Side-chain recognition between a nanobody and a pRiA4b Orf3-like protein

The target is a plasmid pRiA4b Orf3-like domain-containing protein from Gammaproteobacteria, possibly a single domain of it: MYTLFIQLEPLQIEPPVWRRIRVNSDCTLRKLHHFIQAAFGWHSCHLHEFQVGLNRYTPLDPEFADLQDDAQDDRRIKLTKAFKHVDRVRYTYDFGDSWQHVIALEAQEPSNVSGTWCEVLDGAGACPPEDVGGVPGYQDFLQVISQQGSEEAKEALAWAGGHFDPRLFDCRAANAAVQRICNNLWG

The starting binder is a nanobody (VHH), numbered sequentially along its chain: QVQLQESGGGLVQPGGSLRLSCAASGSISSLKQMGWYRQDPGKGRELVALINRYDITLYAGSVKGRFTISRDNAKNTVYLEMSSLKPEDTAVYYCNAKTPGPTRYAGDFWGQGTQVTVSS

The site includes a target loop running from D94 to S98, with aromatic F95 among its aspartates, a second loop from D131 to G134, and helices bearing P136, F141, A156 and W159. The binder's CDR1 meets the aspartates, CDR2 gathers around F95, and CDR3 reaches toward W159. All structures and outcomes here come from computational prediction of the interface, not from measurement. Each step is compared with the baseline, the best design up to that point.

The first mutation, L58R in CDR2, leaves the calculation indifferent. The leucine rests against target L67 and F95. Arginine keeps F95 and forms a salt bridge with target E49, but gives up L67 and approaches the like charge of target R56. Gain and cost plausibly cancel, and L58 stays.

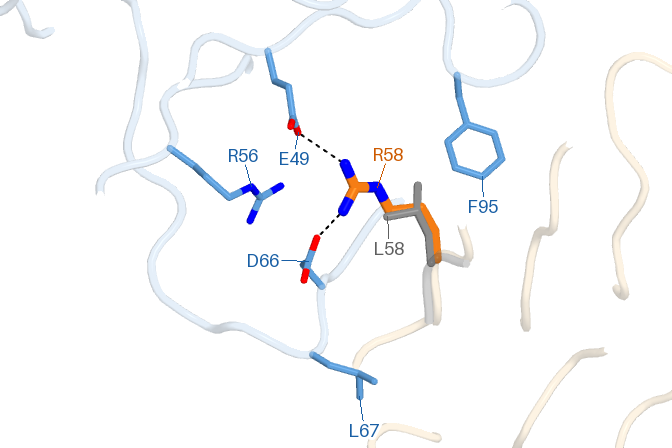
L58R near target E49, R56, L67 and F95, with the old side chain in gray, the new in orange and target residues in blue. Here and below, any dashes link polar atoms that lie close in one sampled model; the text follows the consensus of the predictions, so the two can differ.

I56E, also in CDR2, is favored by the calculation. Isoleucine lies against target F95, whereas glutamate hydrogen-bonds to target S98. Nearby, binder N52 gains contact with target G96, and binder Y54 bonds to the backbone of target V135. A hydrogen-bond acceptor seems to suit this polar edge better than another hydrocarbon group does. E56 joins the baseline.

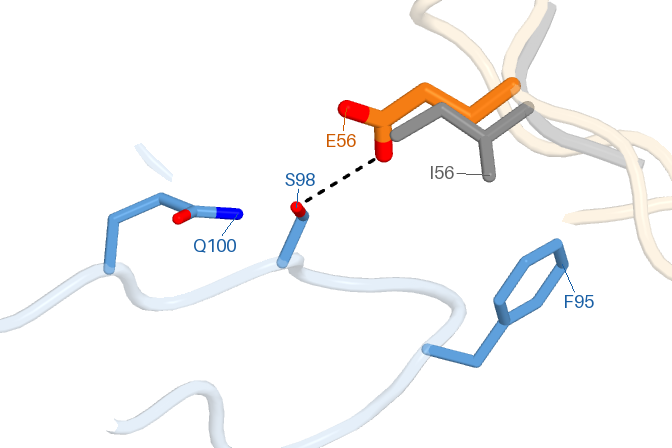
I56E with target F95, S98 and Q100.

The calculation strongly disfavors G101Y in CDR3. Glycine makes a backbone-to-backbone hydrogen bond with target D131. Tyrosine reaches target F141, A156 and W159, but that bond disappears, and binder P102 loses touch with A156. The ring probably displaces the loop, at a cost its new contacts cannot repay. Glycine is retained.

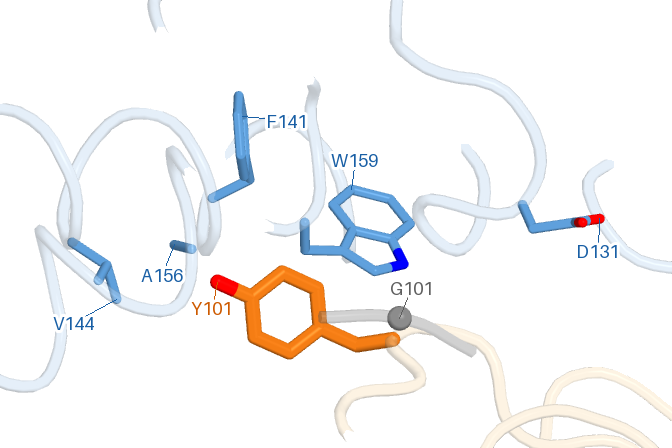
G101Y among target D131, F141, A156 and W159.

Y54N in CDR2 is neither favored nor disfavored. Tyrosine lies against target S98 and P136 and bonds to the V135 backbone, while asparagine only grazes S98. The lost contacts do not explain an unchanged result, unless they contribute little to begin with. The baseline keeps Y54.

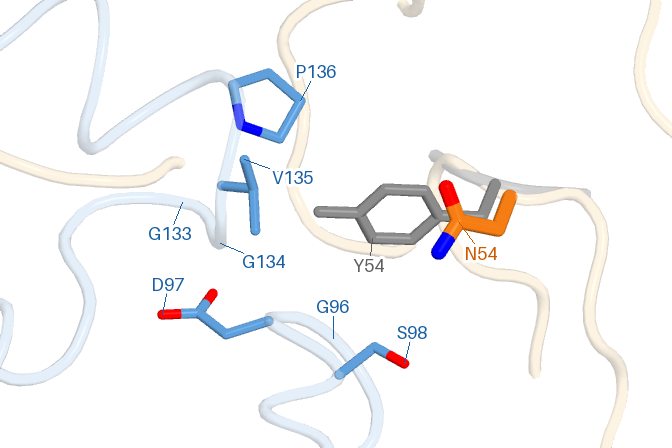
Y54N beside target S98, V135 and P136.

N52A, two residues earlier, is heavily disfavored. Asparagine hydrogen-bonds to the backbone of target F95 and touches both F95 and G96. Alanine keeps only a nonpolar contact with F95. The neighbors loosen too, with binder R53 leaving target P136 and binder Y54 leaving S98 and V135. The amide appears to hold CDR2 in register, and N52 remains.

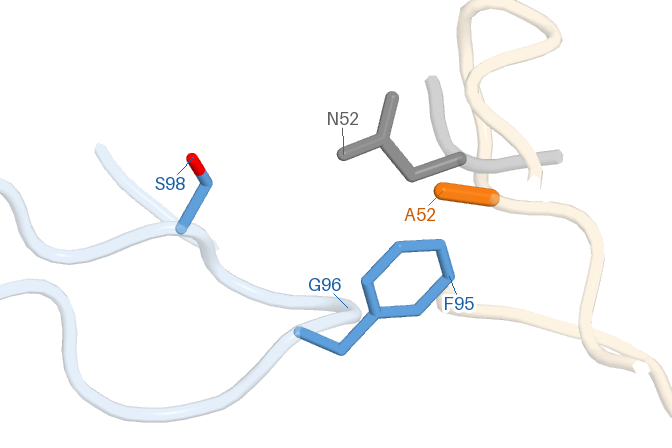
N52A with target F95, G96 and S98.

The next step pairs K32Y in CDR1 with E56Y in CDR2, and the calculation strongly disfavors it. In the baseline, the lysine forms salt bridges with target D94, D97 and D131, and the glutamate bonds to S98. The double mutant cannot be placed reliably on the target, so its contacts are unknown. Removing a positive charge from an acidic cluster is a plausible cause, but the two effects cannot be separated. Both mutations are dropped.

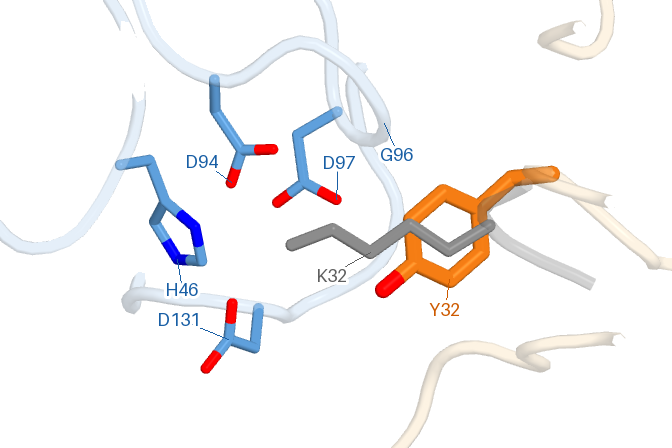
K32Y with target D94, D97 and D131.

K32H, made alone, is also strongly disfavored. Histidine stays against target G96 and hydrogen-bonds to D97, but the lysine's salt bridges are gone. Binder Q33 and P100 pick up contacts, while N52 and Y54 shed some. Being shorter and mostly uncharged at neutral pH, histidine is probably unable to offset the clustered carboxylates. Lysine stays in the baseline.

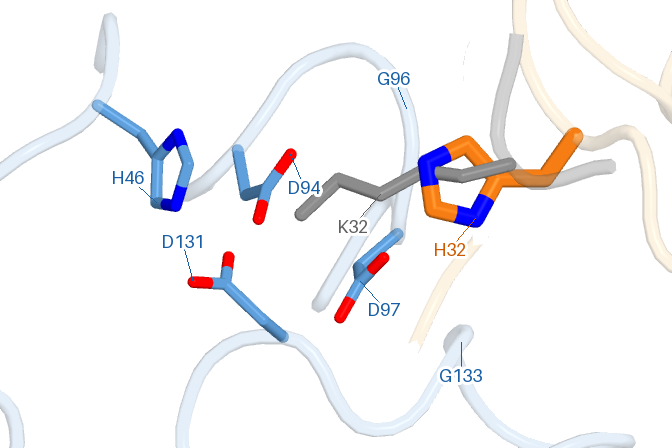
K32H near target D94, G96, D97 and D131.

L50E in CDR2 is disfavored by the calculation. Both side chains touch target F95, but glutamate finds no partner for its charge. Stripping water from a carboxylate to lay it beside a phenyl ring is costly, which likely explains why L50 is kept. At binder position 56, by contrast, the same residue has a serine hydroxyl to bond with.

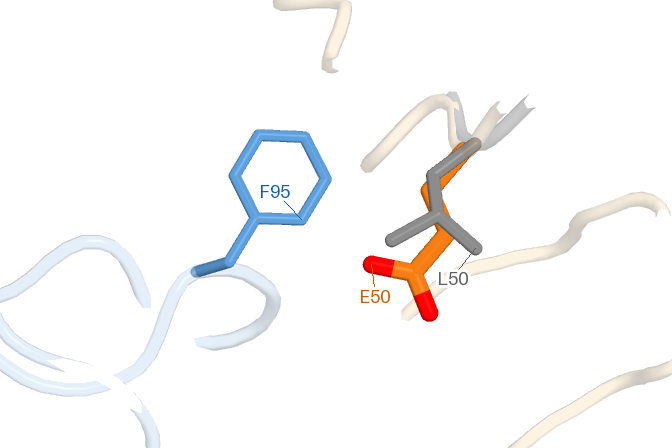
L50E against target F95.

Together, Q33E in CDR1 and P102W in CDR3 are favored. Position 33 trades its hydrogen bond to the backbone of target G96 for contact with F95. Proline 102 touches target A156 and W159, whereas tryptophan spreads across V132, D140, F141, V144 and W159 and hydrogen-bonds to the V132 backbone. Binder G101 also gains a backbone hydrogen bond to W159, and binder R104 a salt bridge with target E155. Filling this largely hydrophobic pocket is an attractive explanation, though neither mutation is tested alone. Both are carried forward.

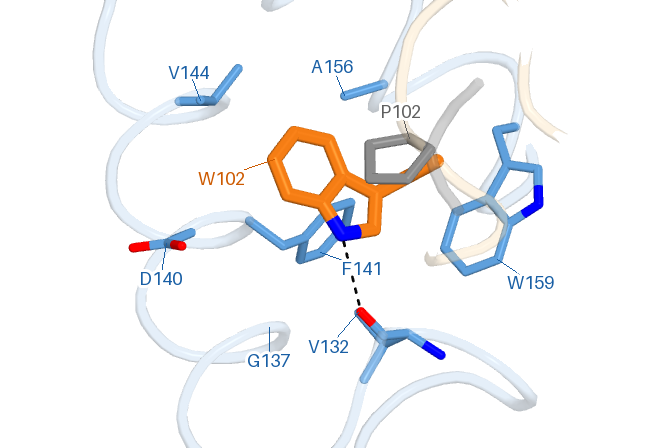
P102W among target V132, D140, F141, V144 and W159.

The calculation favors L31F in CDR1. Neither leucine nor phenylalanine makes a persistent contact with the target, so the contacts offer no explanation. The ring might support the loop that presents binder K32, but that is conjecture. F31 enters the baseline.

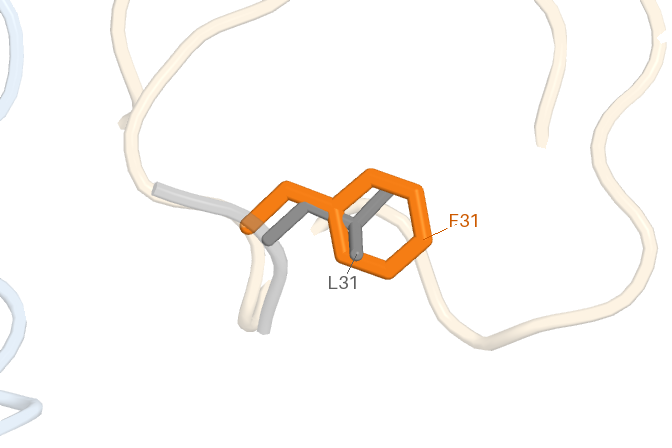
L31F, with no target residue close enough to be drawn.

W102F in CDR3 is disfavored. Phenylalanine occupies much the same pocket and adds a contact with target G137, but it no longer reaches V144 and has no ring NH to donate to the V132 backbone. The pocket seems to reward the indole's size, its hydrogen bond, or both. W102 is retained.

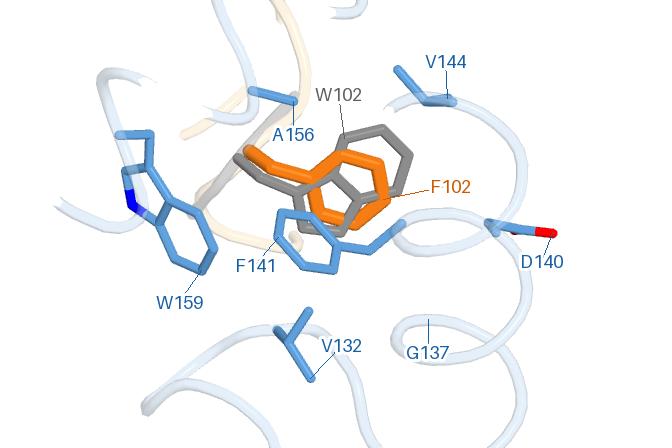
W102F with target V132, G137, F141, V144 and W159.

Combining N52D in CDR2 with R104Y in CDR3 is strongly disfavored by the calculation. The baseline asparagine bonds to the backbone of target F95, and the arginine pairs with target E155; the mutant yields no dependable bound arrangement. Aspartate lacks the amide's hydrogen-bond donor and brings negative charge toward an acidic loop, while tyrosine cannot form a salt bridge. Either or both could be responsible, and neither is kept.

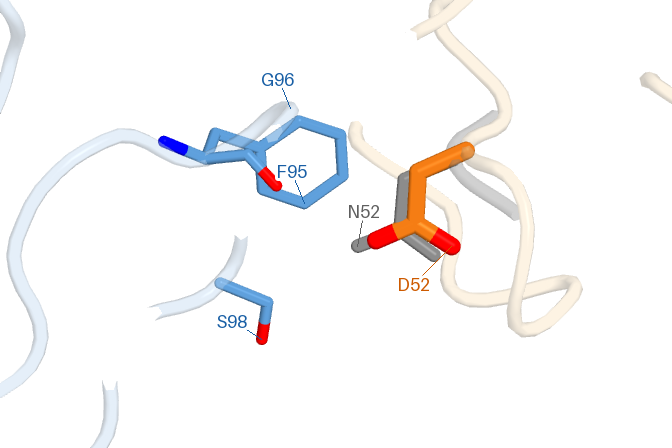
N52D beside target F95, G96 and S98.

G101V in CDR3 is sharply disfavored. Valine preserves the backbone bond with target D131 and presses against D131 and W159, but the backbone bond to W159 is lost. Since tyrosine also fares badly here, losing the D131 bond cannot be the whole explanation. More likely the position has little room for a side chain, or needs a backbone shape that glycine adopts most easily. G101 stays.

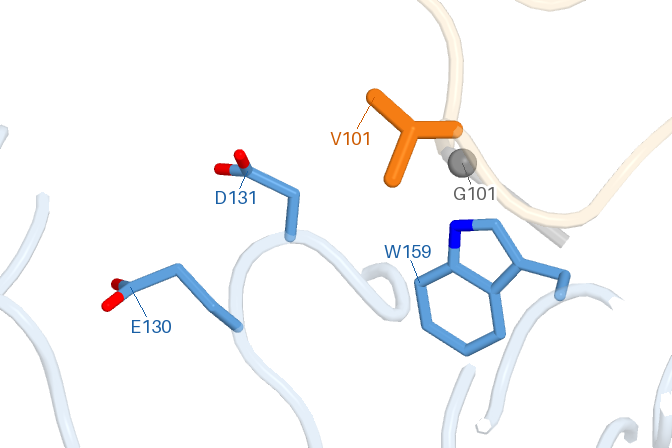
G101V with target E130, D131 and W159.

Y59H in CDR2 is essentially neutral in the calculation. Tyrosine only brushes target D66 and L67, and histidine brushes L67 alone. A hydrogen bond appears between binder S62 and D66, with no evident benefit. The position seems peripheral, and the baseline keeps Y59.

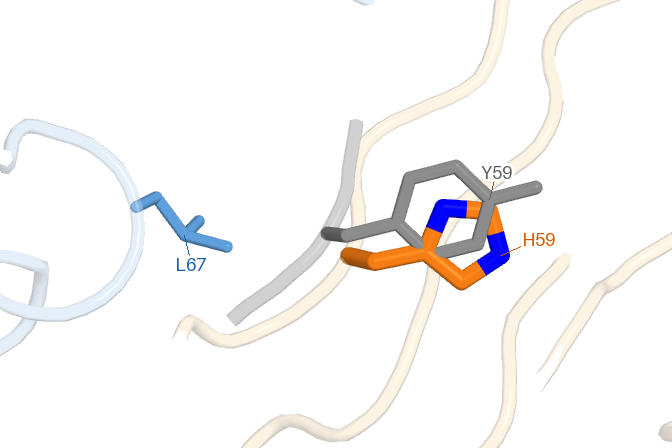
Y59H near target L67.

K32R in CDR1 is favored by the calculation. Arginine preserves the salt bridges with target D94, D97 and D131, and its close contacts shift from G96 and D97 to D97, D131 and G133. Farther away, framework K64 of the binder gains a salt bridge with target D69. Unlike histidine, arginine reliably keeps the positive charge, and its broad guanidinium group may span the carboxylates better than lysine's compact tip. R32 is adopted.

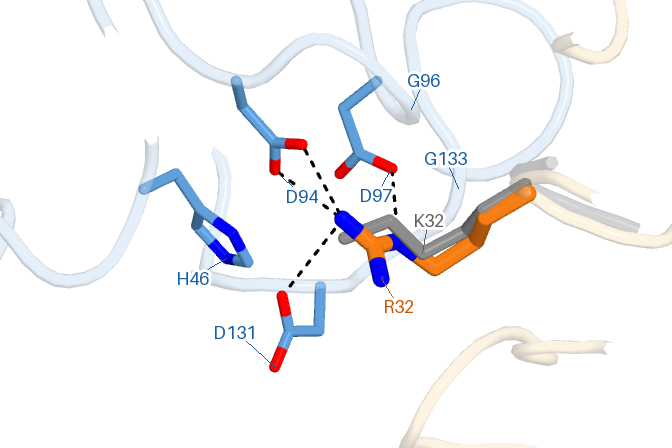
K32R among target D94, D97, D131 and G133.

The best design overall carries L31F, K32R, Q33E, I56E and P102W. The calculation favors it over the start by a large margin and models its interface with confidence, although real binding remains untested.

Its sequence is: QVQLQESGGGLVQPGGSLRLSCAASGSISSFREMGWYRQDPGKGRELVALINRYDETLYAGSVKGRFTISRDNAKNTVYLEMSSLKPEDTAVYYCNAKTPGWTRYAGDFWGQGTQVTVSS

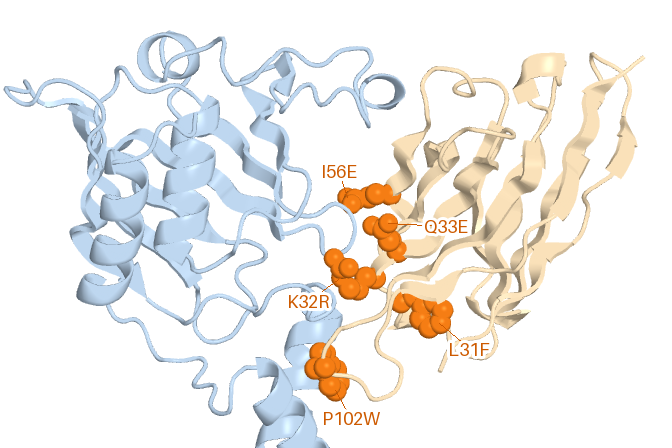
The final complex, with the target in pale blue, the binder in pale orange and side chains that differ from the start as orange spheres.

For this target, the predictions favor a long, positively charged side chain at binder position 32, arginine ahead of lysine, facing target D94, D97 and D131. Around target F95 they favor nonpolar leucine at binder position 50 and asparagine at 52 to engage the backbone, with glutamate at 56 bonding to target S98. In CDR3 they favor glycine at 101, which lets the backbones meet, and tryptophan over phenylalanine at 102, in the pocket lined by target V132, F141, V144 and W159.

Phenylalanine at binder position 31 is favored for reasons that remain unclear, while the separate contributions of binder E33 and R104 are unresolved. Positions 54, 58 and 59 tolerate the substitutions tried. The predictions argue against removing the charge at 32 or the amide at 52, placing an unpaired carboxylate at 50, and forcing a bulky or branched side chain into 101.